User: An arginine on one of the target's strands sits against glutamates from the starting binder. What are these proteins?

The target, a DUF4426 domain-containing protein from Comamonadaceae: MRPLPRLIAALALAACAASSQAQVHKTRQGDHLLRSSTVASNRIDPATAAQHGIEPAASRAVLNVLVLRRGGAADTPVAAAVTASMQNLAGVRRDISLREVNENGRVSYVGSYDFLPREVIDFEITALPDGAPPGSMLKLSYRERMWRY

The starting 70-residue minibinder: DVDLDRLLSRDEFVRLVLRYAAEVRRRGLPALEFLGQQMAAYAEAAPRGGLTRRQVLDRYRDFRRAEAAQ

Backbone model:
Amino acid sequence: MRPLPRLIAALALAACAASSQAQVHKTRQGDHLLRSSTVASNRIDPATAAQHGIEPAASRAVLNVLVLRRGGAADTPVAAAVTASMQNLAGVRRDISLREVNENGRVSYVGSYDFLPREVIDFEITALPDGAPPGSMLKLSYRERMWRY
Amino acid sequence: DVDLDRLLSRDEFVRLVLRYAAEVRRRGLPALEFLGQQMAAYAEAAPRGGLTRRQVLDRYRDFRRAEAAQ
């Protein structure tokens, strides 16, 4: 009997936050860390949602992806080519549109996605830090059960 | 008047951090990055029981200080 994982990429294990409206996952490769943060769009204060062009909804989540380079004293956000996708158990796959947010030289990648309550979704996030060779691509794959309203 | 050194439940932590994230935004600082950093810190601390209110307050103050130096 052979186990058949449904994960798109099984290169890293990510810590799964319990079924709440705020979740975080991360993976490391070499000198870089890739972190995915999700929070319910209607839990963020309205001004922050507006700043990022997000219209809050009960079944909409905000995704923030951060790529960090390890430093001696502190880790530093770096620019990267970032992709994000989601796939439900019925095999429906959608890309999550991300845009770069840069505040005082600190960069991250922000987007939103809609979900069905209690839907089980496989996420795949990839990041290639700017100037890094293709073999340095980070991949973060994880499964979540989406919350109810 | 609250016990700053009691460990927060996950829900208490999220509520507190969202409140601080709103303040981060009001100060013109990156609120979503702050939220992500605190959620990551909680995930690392959870095996040891999580974080206290004092630790969250200190982390908020440290974030503000670091961003002001940019």

Expert: That arginine is the target's R106, paired with binder E33 and E67. Nearby, binder helix 2 lies across the target's strands, while helix 1 reaches target A22, R43 and D45. All structures and outcomes here are unverified model predictions, not measurements. Each trial mutates the template, meaning the best design so far.

User: Are L32→E and M39→F, both in helix 2, likely to make the binder stickier?

Expert: No, likely less sticky, with no reliable pose. L32 nestles among target T48, H52, V62 and V110, and M39 touches target A22 and V24. Burying a charge at 32 is plausibly costly, but either mutation could be responsible.

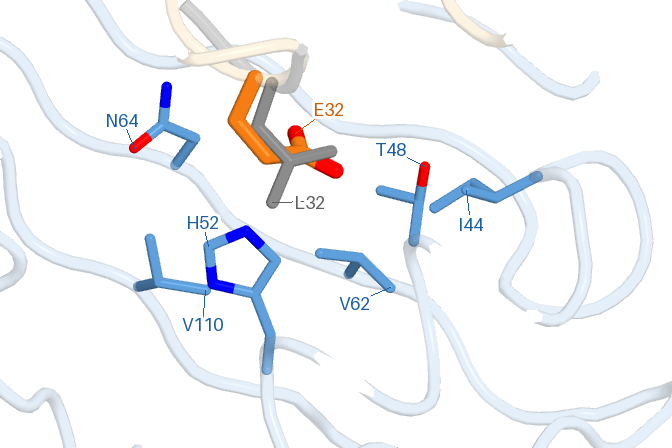
L32→E overlaid on the template's pose near target T48, H52 and V62, with the old side chain gray, the new orange and target residues blue. Dashes in these pictures mark polar contacts in a single prediction; only those that persist from model to model count as bonds in the text.

User: Are A40→G and E44→I together an upgrade or a downgrade?

Expert: A predicted downgrade, with uncertain docking. A40 only grazes target V24 and R35, while E44 forms a salt bridge with target K26. Isoleucine cannot keep that bridge and glycine tends to loosen helices, so both are suspects.

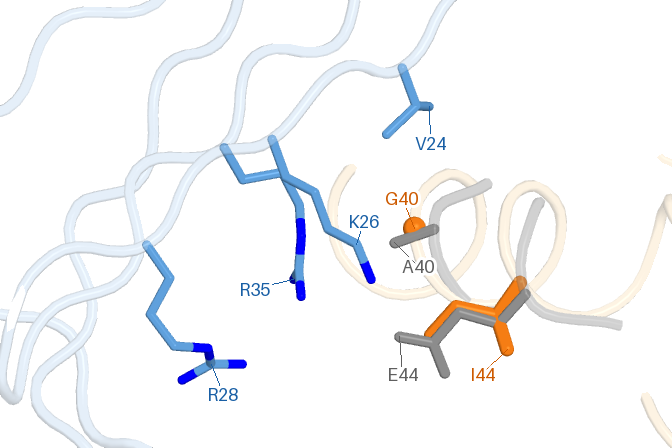
A40→G and E44→I with target V24, K26 and R35.

User: Is G36→F a better or poorer binder than the template?

Expert: An equivalent one, by prediction, so the template stays. Glycine hardly reaches the target, whereas the ring covers target S37, T38, V39, V62 and N64. Binder L32 loses target V110, which may offset the gain.

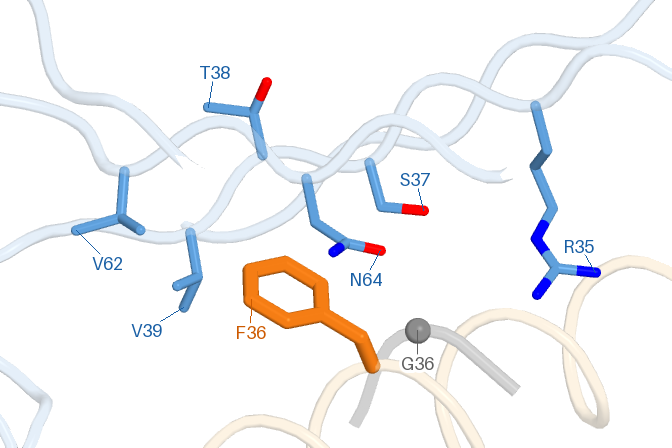
G36→F with target S37, V39, V62 and N64.

User: Characterise the effect of P30→H with M39→W.

Expert: Unfavourable: predicted binding suffers, and no clear pose emerges. P30, in the loop before helix 2, rests on target E103. Histidine may relax that loop, or tryptophan may crowd target A22 and V24.

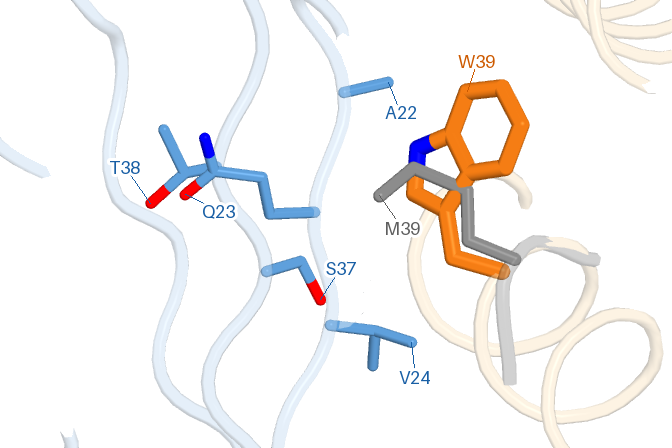
M39→W overlaid on the template's pose near target A22 and V24.

User: R10→E, in helix 1: keep or toss?

Expert: Toss; modelled binding worsens. R10 hydrogen-bonds to the backbone of target A22. Glutamate cannot donate that bond, and in this template the model finds no convincing alternative.

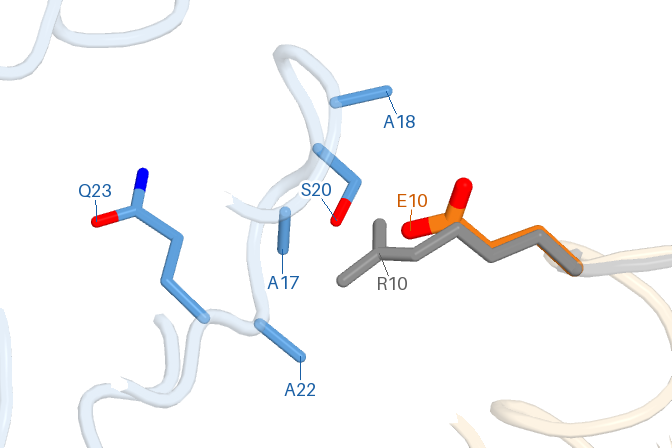
R10→E overlaid on the template's pose near target S20 and A22.

User: Is Q37→Y likely to make it stickier?

Expert: No, likely less sticky, and the placement becomes unreliable. Q37, in helix 2, only brushes target R35, so lost contacts hardly explain this. The ring may fit poorly.

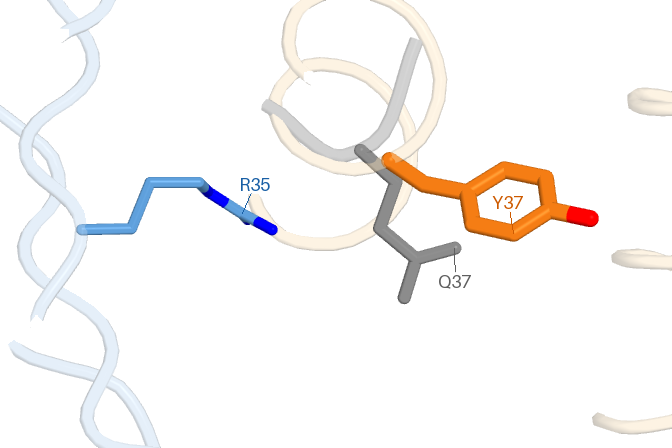
Q37→Y overlaid on the template's pose near target R35.

User: Upgrade or downgrade for R25→M?

Expert: A predicted downgrade, without a settled pose. From helix 1, R25 forms a salt bridge with target D45 and leans on A47 and T48. Methionine is long but neutral, suggesting that the charged tip matters.

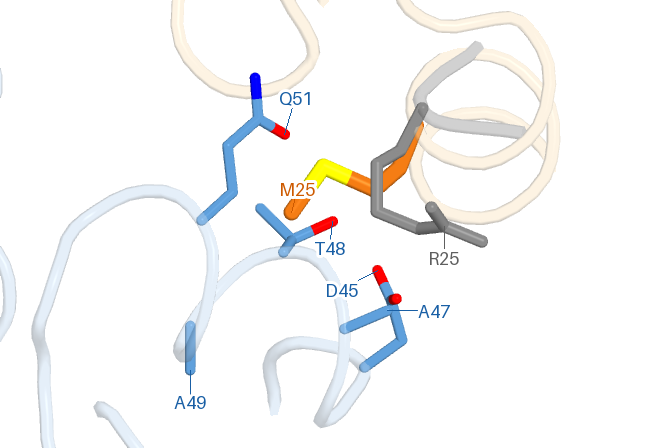
R25→M overlaid on the template's pose near target D45, A47 and T48.

User: Does E33→Q make a better or poorer binder?

Expert: A poorer one, the model predicts, and it cannot place the variant firmly. Glutamine keeps the shape but gives up the salt bridge to target R106, apparently with nothing in return.

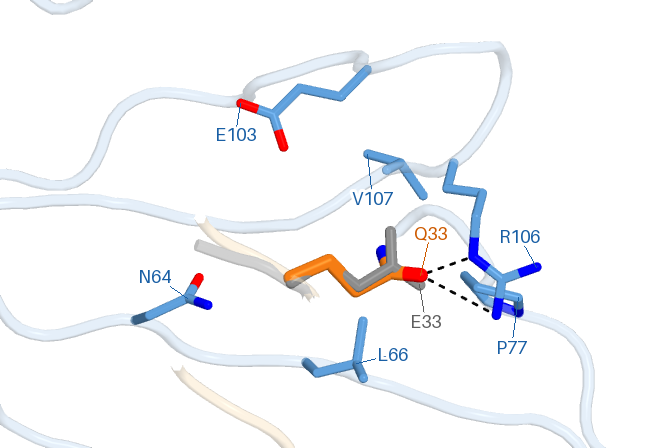
E33→Q with target E103 and R106.

User: Characterise the effect of Q37→E.

Expert: Neutral: predicted binding is essentially unaltered, and the template stands. Glancing contact with target R35 gives way to a salt bridge with R106. Binder E33 and E67 already engage that arginine, so another acid may add little.

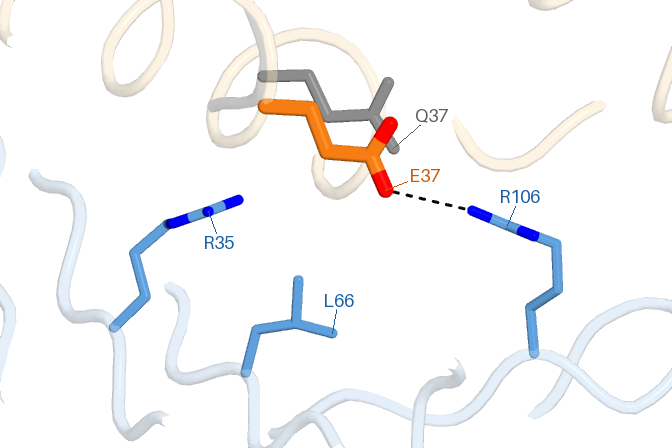
Q37→E with target R35 and R106.

User: G36→F with E67→A: keep or toss?

Expert: Keep; predicted binding improves, making this the template. F36 covers target S37, V39 and N64, while A67, in helix 3, lets go of target R106. Binder A31 gains target T48, though binder E33 now lies near the like-charged target E103. Since G36→F alone is neutral, E67→A appears to help alongside it, for reasons the contacts leave unclear.

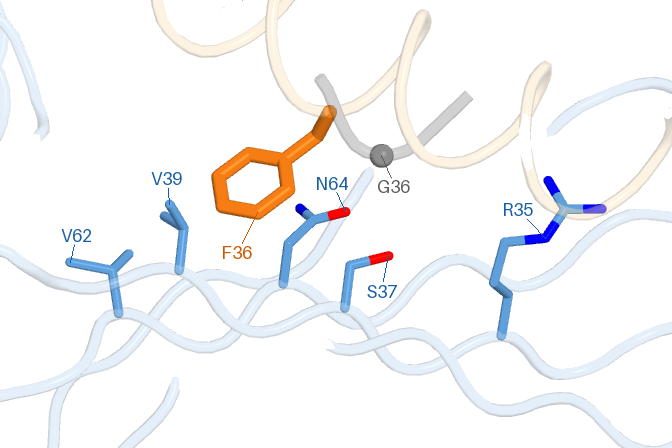
G36→F with target S37, V39 and N64.

User: Is E33→Y likely to make it stickier?

Expert: Yes, likely stickier, and it is carried forward. Tyrosine removes the acid beside target E103, lies against target P77 and R106, and hydrogen-bonds to E103 through its backbone. Aromatic rings suit proline and arginine surfaces, which may supply the compensation glutamine lacks.

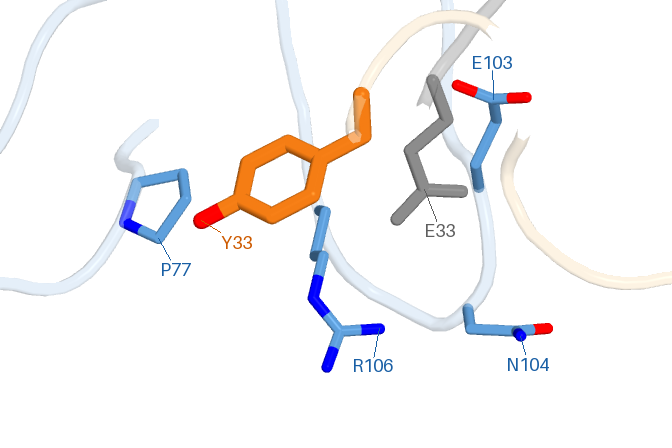
E33→Y with target P77, E103 and R106.

User: Is L32→S an upgrade or a downgrade?

Expert: A large predicted downgrade, with no dependable pose. L32 sits against target H52 in this template, and small, polar serine probably leaves that space unfilled. This mutation acts alone, so it points directly to leucine's value.

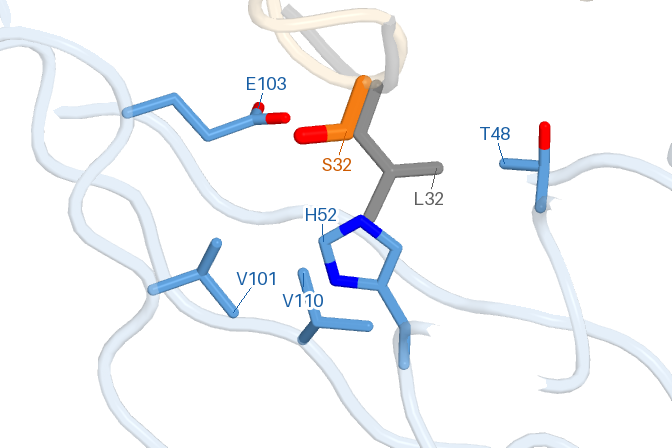
L32→S overlaid on the template's pose near target T48, H52 and V110.

User: Is Y33→K a better or poorer binder?

Expert: A poorer binder, by prediction. Lysine touches target E103, but loses the ring's contact with P77 and brings positive charge near R106. With opposite charges flanking this position, a neutral ring seems the better fit.

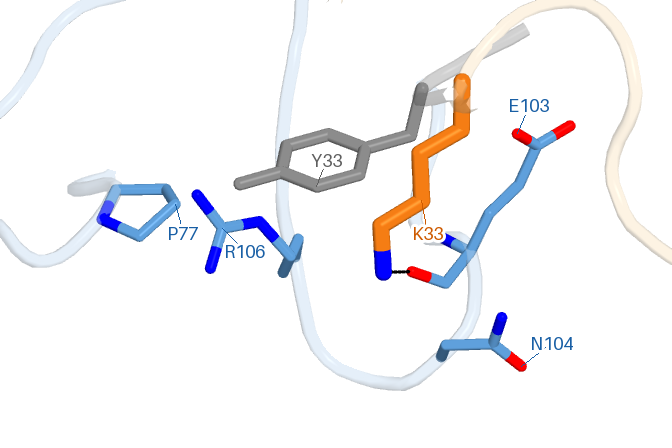
Y33→K with target P77, E103 and R106.

User: Characterise the effect of F36→V.

Expert: Strongly unfavourable: predicted binding suffers badly and the pose becomes doubtful. Valine probably cannot span target S37, V39 and N64 as the ring does. Glycine is tolerated in the starting design, so valine's branching, awkward in a helix, may also matter, or the template may now depend on the ring.

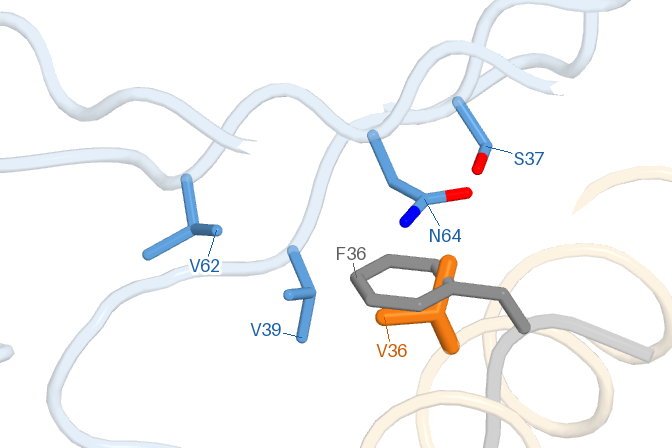
F36→V with target S37, V39 and N64.

User: L18→R, in helix 1: keep or toss?

Expert: Keep; modelled binding improves, so the template takes R18. Leucine touches target R43 and I44, whereas arginine lies along R43 and reaches D45, whose negative charge plausibly suits it. Binder L32 also regains target V110.

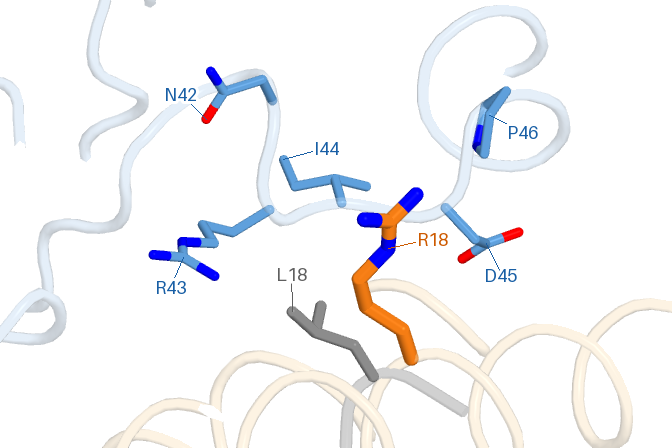
L18→R with target R43, I44 and D45.

User: Are R10→E and L35→V together likely to make it stickier?

Expert: Yes, likely stickier, and both join the template. R10 contacts target Q21, while E10 hydrogen-bonds to S20 and the backbone of Q21 and A22, and forms a salt bridge with target R43. In helix 2, V35 touches target I44 more lightly than leucine does. E10's network is an appealing explanation, but R10→E alone fares worse in the starting design, so V35 or the intervening mutations may be needed.

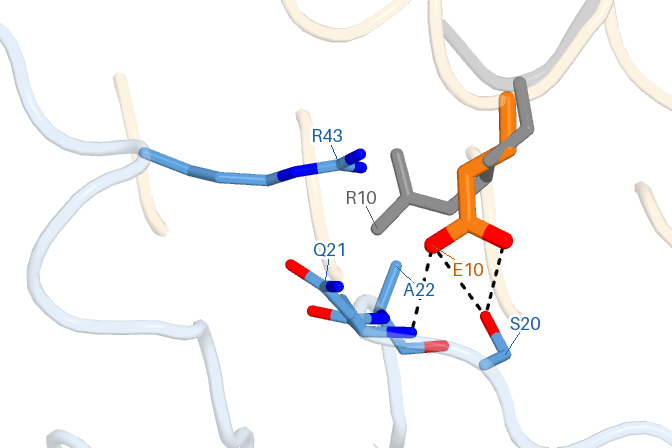
R10→E with target S20, Q21, A22 and R43.

User: Upgrade or downgrade for E10→L with P30→I?

Expert: A large predicted downgrade. L10 merely rests on target Q21, without the hydrogen bonds or the bridge to R43. I30 trades target R106 for V101 and bonds to E103 through its backbone, but binder A31 and L32 lose their own backbone bonds to E103. Damage at either end could account for it.

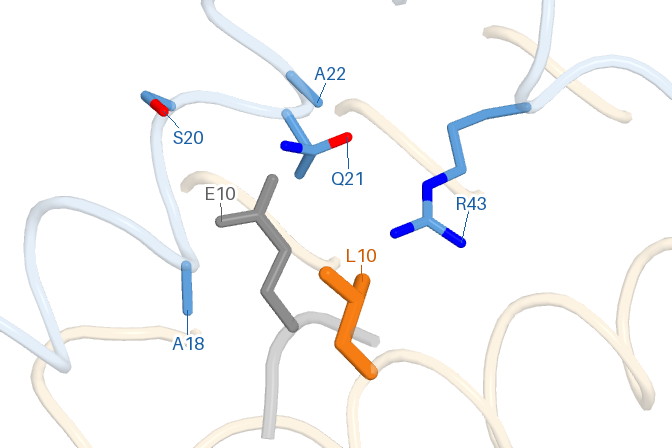
E10→L with target S20, Q21 and R43.

User: Does M39→H give a better or poorer binder?

Expert: A better one, the model predicts, and it becomes the template. Methionine touches target A22 and V39, while histidine keeps only V39, and binder V35 settles onto target I44. A compact side chain may let the helix seat better, though the contacts do not clearly explain the gain.

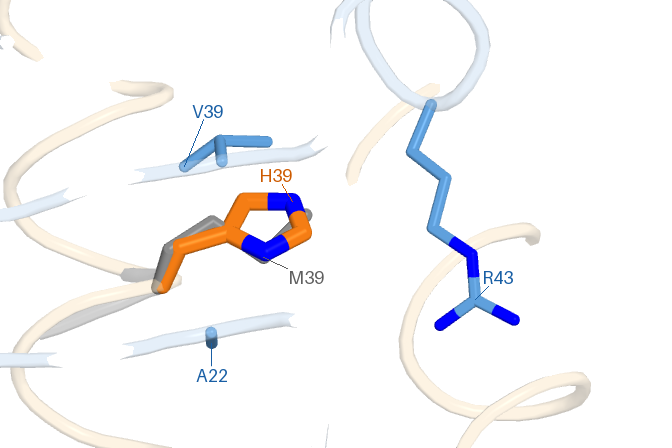
M39→H with target A22, V39 and R43.

User: Which design is best overall?

Expert: That one, which is predicted to bind far better than the start, with a confidently modelled interface. It carries R10→E, L18→R, E33→Y, L35→V, G36→F, M39→H and E67→A.

Its sequence: DVDLDRLLSEDEFVRLVRRYAAEVRRRGLPALYFVFQQHAAYAEAAPRGGLTRRQVLDRYRDFRRAAAAQ

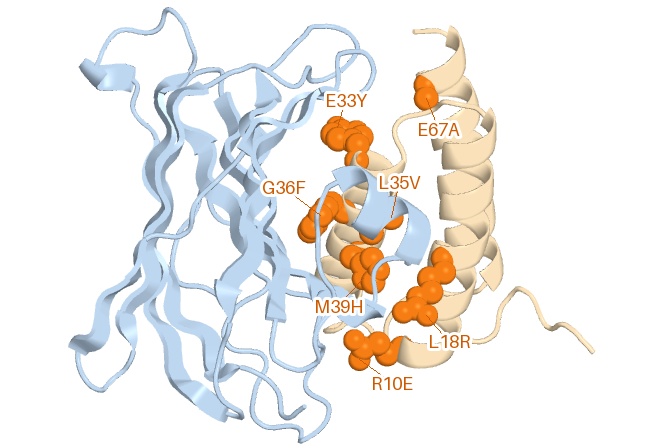
The final complex, with the target pale blue, the binder pale orange and side chains that differ from the start as orange spheres.

User: What does this target want from a binder?

Expert: The predictions favor a hydrophobic and aromatic centre on binder helix 2: leucine at 32 against target T48, H52 and V110, tyrosine at 33 against L66, P77 and R106, and phenylalanine at 36 over V39, V62, L63 and N64. Binder residues 31 to 33 also hold target E103 through backbone hydrogen bonds. Histidine suits 39, and valine is accommodated at 35.

Around that centre they favor long, charged side chains, with binder R18 and R25 near target D45. With less certainty, they favor binder E10 facing target S20 and R43 once the other mutations are present, and E44 paired with target K26.

They disfavor serine at 32, lysine or glutamine at 33, valine at 36, tyrosine at 37 and methionine at 25. Replacing P30 or putting phenylalanine or tryptophan at 39 looks risky, though these appear only in paired mutations. Piling acids around target R106 brings no predicted gain, and the best design covers it with a ring instead.